Nanobody design against head decoration protein

Target, head decoration protein: MSDNYGMASVEDVSENFIPFITGEKPQITDTVTIASGSNVAQRALLGRVTATGKYIPCVKTATDGSQIPRRIAIYATDATAADALCPVYCEVECNPSLLVLDDSWSSTNEVKELLADQGIYLRLPV

Starting nanobody, numbered sequentially along its chain: QVKLEESGGGLVQAGRSLRLSCAASEHLFSLPVIGWFRQAPGKERESVAVIFNDLDMRSYADSVKGRFTISRDNAKKTLYLQMNSLKPEDTAVYYCAAQESPETGKWSWGQGTQVTVSS

In silico complex, binder last:
């Protein structure tokens, strides 16, 4: 098995990072509005608030629609004081160990099938 | 010496246009995200239009889509905001900003330029 950085196993460079993108599937990206009051980490799992159409971190116990995993933040986005624009993955194959989840989720296994329904596939690097 | 410097603000009648400019150092101009924010009286600062350089994407707040256009001149290291069909609710201080890292979300800000739209 080749190394897990998305590069051929013959690469001489050893780094302390692991790539988030793990397959050959082209990513589909878009921009969403992060609702005021949130601070979104890079690679955070996002849900959509039904009433507003705005996105916040996906919390398993939410009841406003945002409990449903939908998107992954590409960049960290600070919307603490006001709505902010955030680039997101709509479709992607990505490393579950780098996904940022709210503590309400026990593991990435809980969201794996829900994300697959959206076109987001959790896969270890090859 | 590293800074973002806005210009082009002023008083303008509703329905008219303005173009804002932001001169940026090469370092800030090349960061992953550069864009325009605004703060209206009594409101929080909000994003208006941004360029995600590493993703080759441009994005706009819903309130300005179809009226505002963000653009850049790489030779002059200048970011622009073309504001058409201005409305009184566009009255705000407009800020140029650059985001240092996709991981932190931390912004460097200009001093702002006032735009006032009269009815």
């Amino acid at each position: 098995m080749s190394d897990n950085y998305g590069m051929a196993s013959v690469e001489d460079v050893s780094e302390n990072f692991i790539p988030f993108i793990t397959g050959e599937k082209p990513q589909i990206t878009d921009t969403v509005t992060i609702a005021s009051g949130s601070n979104v980490a890079q690679r955070a799992l996002l849900g959509r608030v039904t009433a507003t159409g705005k996105y916040i971190p996906c919390v398993k116990t939410a009841t406003d629609g945002s409990q449903i995993p939908r998107r992954i933040a590409i960049y960290a986005t600070d919307a603490t004081a006001a709505d902010a624009l955030c680039p997101v993955y709509c479709e992607v194959e990505c490393n579950p160990s780098l996904l940022v989840l709210d503590d309400s989720w026990s593991s990435t296994n809980e969201v794996k099938e829900l994300l697959a329904d959206q076109g987001i596939y959790l896969r270890l690097p090859v | 010496q590293v800074k973002l410097e806005e210009s082009g603000g002023g008083l303008v009648q509703a329905g008219r246009s303005l173009r804002l400019s932001c001169a940026a150092s090469e370092h800030l101009f090349s960061l992953p995200v550069i864009g325009w924010f605004r703060q209206a009286p009594g409101k929080e600062r909000e994003s208006v239009a941004v360029i995600f350089n590493d993703l080759d994407m441009r994005s706009y707040a819903d309130s300005v889509k179809g009226r505002f256009t963000i653009s850049r001149d790489n030779a002059k290291k200048t970011l622009y905001l073309q504001m058409n069909s201005l409305k009184p609710e566009d009255t705000a201080v407009y800020y140029c900003a650059a985001q240092e890292s996709p991981e932190t979300g931390k912004w460097s800000w200009g001093q702002g330029t006032q735009v006032t739209v009269s009815s």

All structures and binding effects described here are computed predictions, not measurements.

The first mutant is F52Q+L55Y+P102N. All three original binder residues lean on target Y75. In CDR2, F52 also touches target L85 and P87, and L55 target I74 and P87, while P102 in CDR3 shares a backbone hydrogen bond with target A76. Here the changes sharply lower predicted binding. The nanobody has no reliable placement, possibly because two polar amides replace rings that covered Y75.

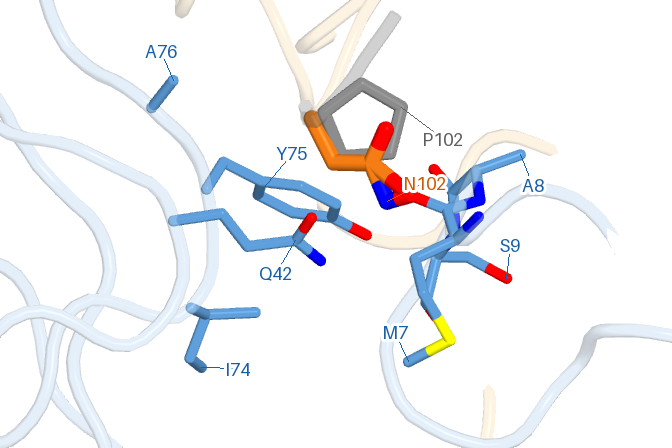
P102N near target Q42, Y75 and A76, with the old side chain gray, the new one orange and target residues blue. The close-ups each come from a single predicted structure, whose polar contacts are dashed; a bond that most other predictions lack is treated as absent in the text.

F52Y+L55F+G105L alters the same CDR2 pair and a CDR3 glycine that grazes target A76 and D78. In this model, it appears to leave the nanobody no better or worse at binding. Binder Y52 meets target T31, Y75 and P87, F55 meets target T29 and I74, and L105 reaches target N39 and A76 through D78. Binder D54 gains a hydrogen bond to Y75. Losses may offset these gains, since binder positions 50 and 52 both leave target L85.

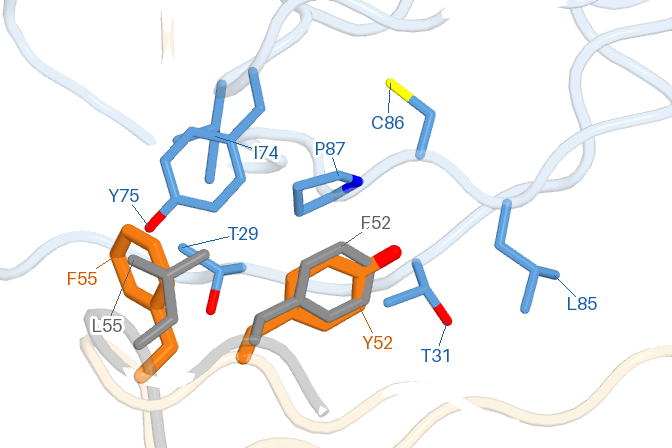
F52Y and L55F among target T29, T31, I74, Y75 and P87.

M57H+Q99F replaces a CDR2 methionine resting on target D30 and a CDR3 glutamine that hydrogen-bonds to the backbone of target A76. Predicted binding strength seems far lower than for the running best. No dependable complex emerges. Phenylalanine cannot supply the glutamine's hydrogen bond, a plausible cost, though M57H may contribute too.

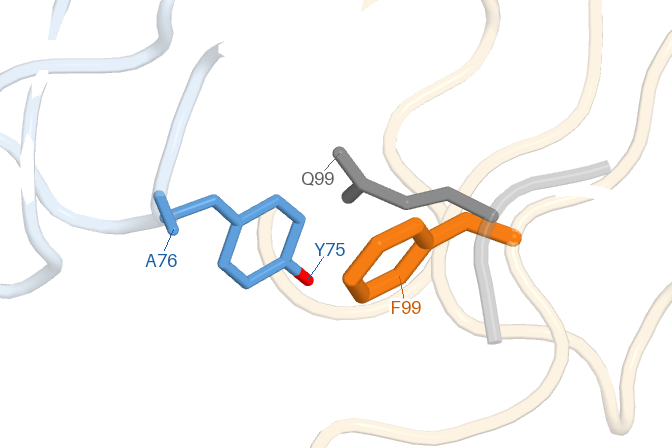
Q99F beside target Y75 and A76, laid onto the earlier design's pose.

S59N+E103D changes CDR2's S59, which sits against target T31, and CDR3's E103, which only brushes target Q42 and A76. Against the target, this mutant is predicted to perform far worse than the running best. Its position is too uncertain for contacts to explain the drop.

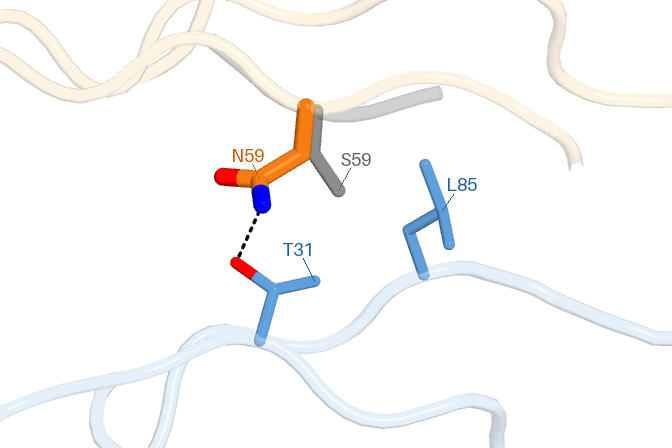
S59N with target T31 and L85.

S59N+E103G repeats the change next to target T31 and removes the side chain at binder position 103 altogether. In the model, it performs far worse than the running best. Again the nanobody finds no clear position. Similar results with two different residues at 103 cast suspicion on the shared asparagine.

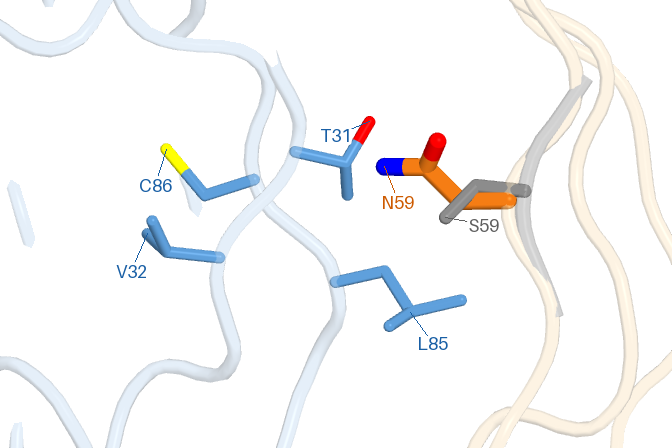
S59N near target T31, V32, L85 and C86, laid onto the earlier design's pose.

S59N+T104L pairs that asparagine with a change to a CDR3 threonine that skims target A76. The prediction: a much worse binder. The placement is again unreliable. S59N is never tried alone, but it is common to all three of these mutants, suggesting that an amide fits poorly where the small serine meets target T31.

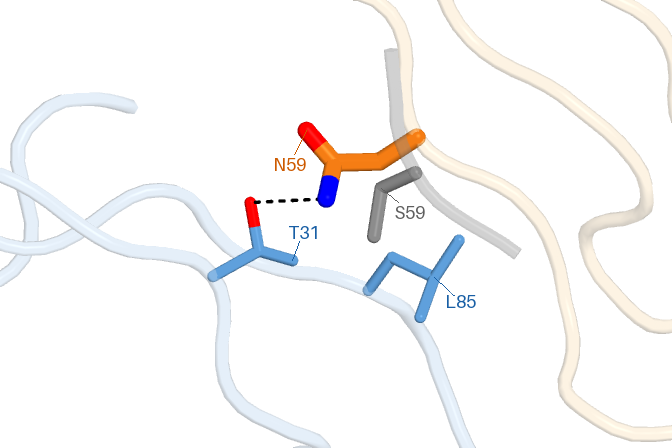
S59N alongside target T31 and L85.

S59F+P102V+G105M replaces the binder's serine at target T31, its proline at target Y75 and A76, and its glycine near target A76 and D78. Here the changes greatly lower predicted binding. No new contacts can be trusted. Phenylalanine may crowd position 59, and valine lacks the proline ring that may hold CDR3 in shape for its backbone hydrogen bond.

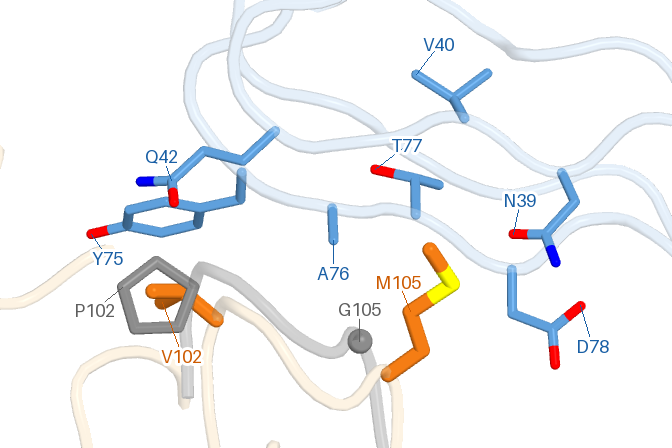
G105M and P102V near target N39, Q42 and Y75 through D78.

S59T+P102A adds a methyl group beside target T31 and removes the proline ring lying on target Y75. In this model, it appears to leave the nanobody worse at binding, so the starting design remains the running best. The bound arrangement is uncertain. The drop is smaller than for the other changes at these positions, perhaps because threonine keeps the hydroxyl and alanine adds no bulk.

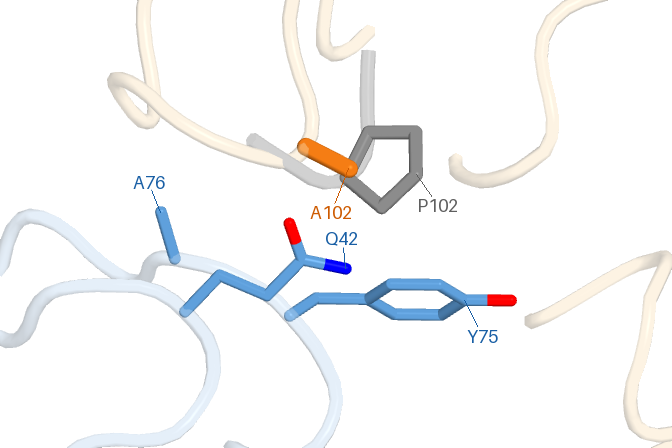
P102A with target Q42, Y75 and A76.

V33A+F52Y trims a CDR1 valine touching target Y75 and adds a hydroxyl to the CDR2 ring that contacts target Y75, L85 and P87. Predicted binding strength seems far higher than for the running best, and both changes are carried forward. Binder A33 still touches Y75, and the backbone of binder P32 now hydrogen-bonds to it. Binder Y52 keeps Y75 and P87 and hydrogen-bonds to the backbone of L85, although binder V50 loses its contact there. The smaller alanine may let CDR1 settle closer to Y75, but the two changes cannot be credited separately.

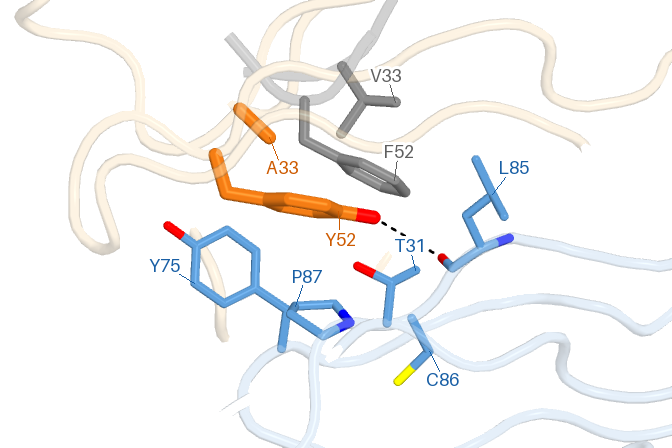
F52Y and V33A with target T31, Y75, L85 and P87.

S30N+Y52F+E100L removes the hydroxyl bonded to target L85 and alters a CDR1 and a CDR3 residue, neither in lasting contact with the target. This mutant is predicted to perform better than the running best and takes its place. Binder F52 lies against target T31, Y75, L85, C86 and P87, while binder M57 gains target T29 and S59 gains target L85. Binder N30 and L100 stay out of steady contact. Broader packing may repay the lost hydrogen bond, though the other two changes could also help by shaping their loops.

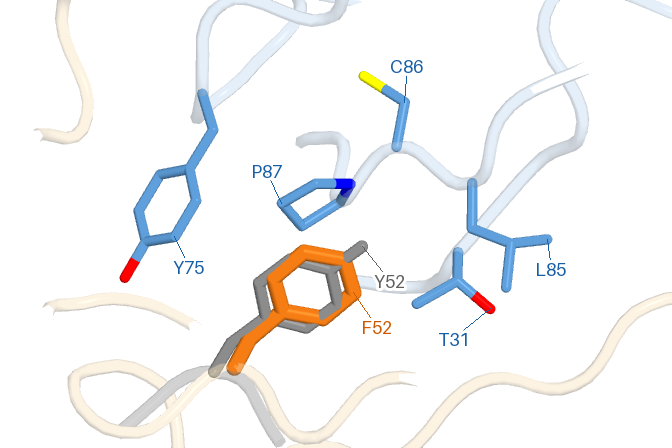
Y52F among target T31, Y75, L85, C86 and P87.

A33T+I34V changes two CDR1 residues: A33, now only lightly touching target Y75, and I34, which has no lasting target contact. In the model, it performs on par with the running best and is not kept. Binder T33 touches Y75 just as lightly. The binder's framework gains contacts, F37 with target A82 and A84 and R45 with A82. These may balance the loss of binder P32's hydrogen bond and of contacts from binder E44 and M57 to target A81 and T29, respectively.

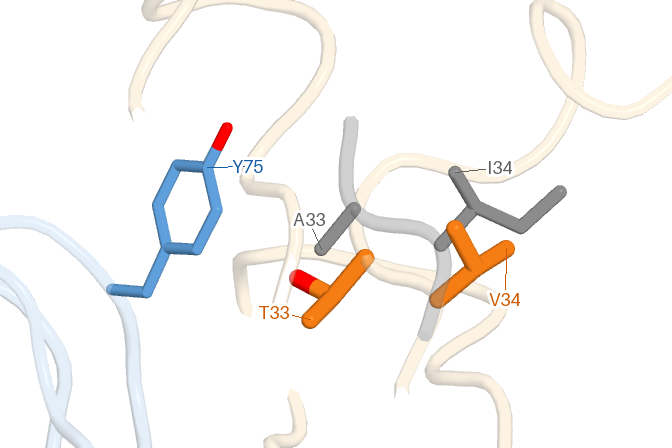
A33T and I34V with target Y75.

F52Y+S59V alters the ring spanning target T31, Y75 and L85 through P87, and the serine that hydrogen-bonds to T31 and touches L85. The prediction: a far worse binder. Binder Y52 regains its bond to the L85 backbone but covers less of the target, and binder M57 loses target T29. Binder V59 still touches T31 and L85, without the hydrogen bond. Since tyrosine at 52 is tolerated in earlier mutants, losing the serine hydroxyl is the likelier cause.

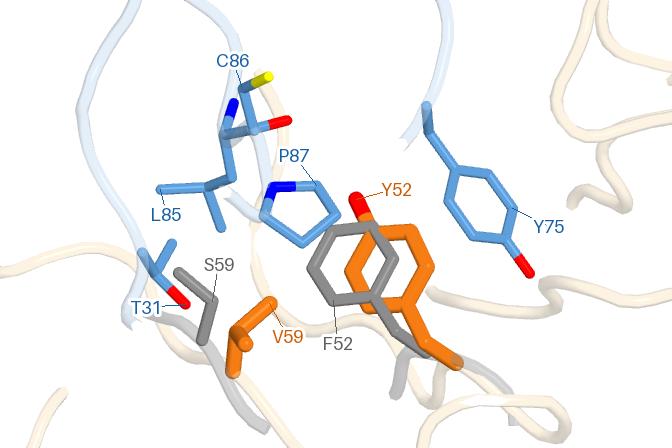
F52Y and S59V with target T31, Y75, L85 and P87.

F52L+E103N swaps that same ring for a branched aliphatic chain and neutralizes the glutamate at the edge of target Q42 and A76. Here the changes steeply lower predicted binding. The complex is poorly defined. Leucine may be too small to span the patch that a flat aromatic ring covers, although an effect of E103N cannot be excluded.

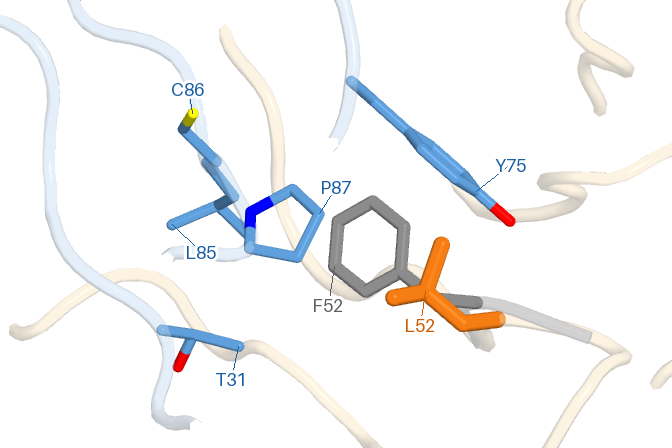
F52L among target T31, Y75, L85 and P87, laid onto the earlier design's pose.

L55Y+M57R changes two CDR2 residues that share target P87, with L55 also touching target I74 and Y75, and M57 lying along target T29 through T31. In this model, it appears to leave the nanobody much worse at binding. No reliable placement supports a salt bridge between the arginine and target D30. Larger, more polar side chains may suit the surface around P87 poorly.

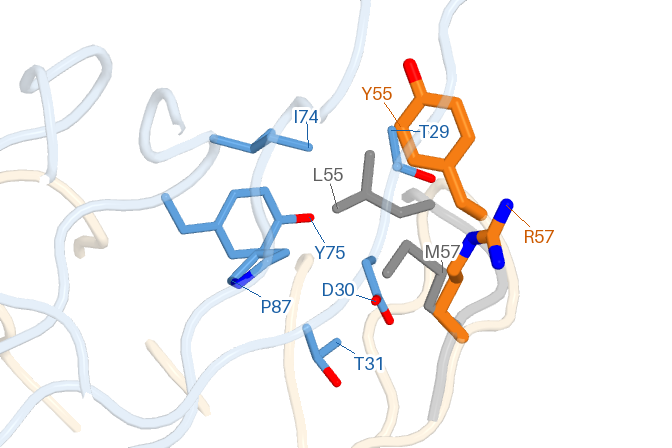
L55Y and M57R near target T29, D30, I74, Y75 and P87, laid onto the earlier design's pose.

F29S+R58I+L100Y makes a change in each CDR. Binder R58 grazes target T31, and the other two residues have no steady target contact. Predicted binding strength seems level with the running best, which stays in place. None of the new side chains engages the target consistently. Binder F37 gains target A82 and A84, and E44 trades target A81 for a hydrogen bond to target S36, while binder M57 and S59 lose target T29 and L85, respectively. These shifts may cancel out.

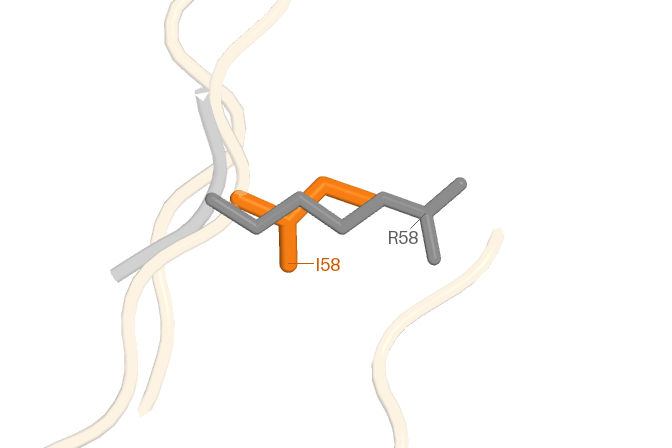
R58I, with no target residue close enough to be drawn.

R58T+G105T puts threonine at two binder positions that only brush the target, 58 at T31 and 105 at A76 and D78. This mutant is predicted to perform better than the running best, and both changes are kept. Binder T58 remains marginal, but T105 rests against target A76, T77 and D78, and binder A33 closes on target Y75 again. Filling the space beside the glycine plausibly helps. However, leucine there also adds contacts in a mutant with no net gain, and R58T may share the credit.

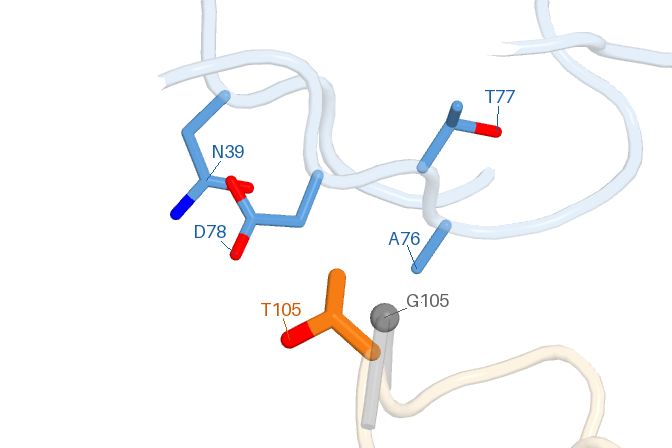
G105T with target N39, A76, T77 and D78.

The best design overall is S30N+V33A+R58T+E100L+G105T. It has a confidently modelled interface and is predicted to bind far better than the starting nanobody.

Final sequence: QVKLEESGGGLVQAGRSLRLSCAASEHLFNLPAIGWFRQAPGKERESVAVIFNDLDMTSYADSVKGRFTISRDNAKKTLYLQMNSLKPEDTAVYYCAAQLSPETTKWSWGQGTQVTVSS

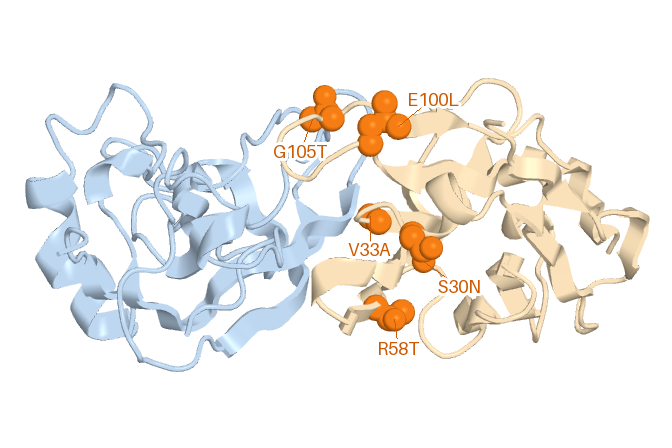
The whole final complex, with the target pale blue, the binder pale orange and side chains that differ from the start as orange spheres.

The predictions favor a binder that surrounds target Y75 with nonpolar side chains: P32, a small residue at 33, an aromatic ring at 52, L55 and P102. Phenylalanine at 52 gives the broadest coverage, extending to target T31 and L85 through P87, while tyrosine can offer a hydrogen bond instead. Binder M57 lies along target T29 through T31, and serine at 59 supplies a small hydroxyl partner for T31. Binder Q99 and the backbone of P102 hydrogen-bond to the backbone of target A76, and threonine at 105 extends contact along that loop. At the edge, binder S47 and V50 meet target L85, and binder E44 meets target A81.

The predictions disfavor mutants that replace binder S59 or P102, remove the aromatic ring at 52, or put tyrosine at 55, histidine or arginine at 57, or phenylalanine at 99. Every mutant altering binder E103 also fares poorly, though always alongside another suspect change. Because all changes come in combinations, these preferences are inferred rather than isolated.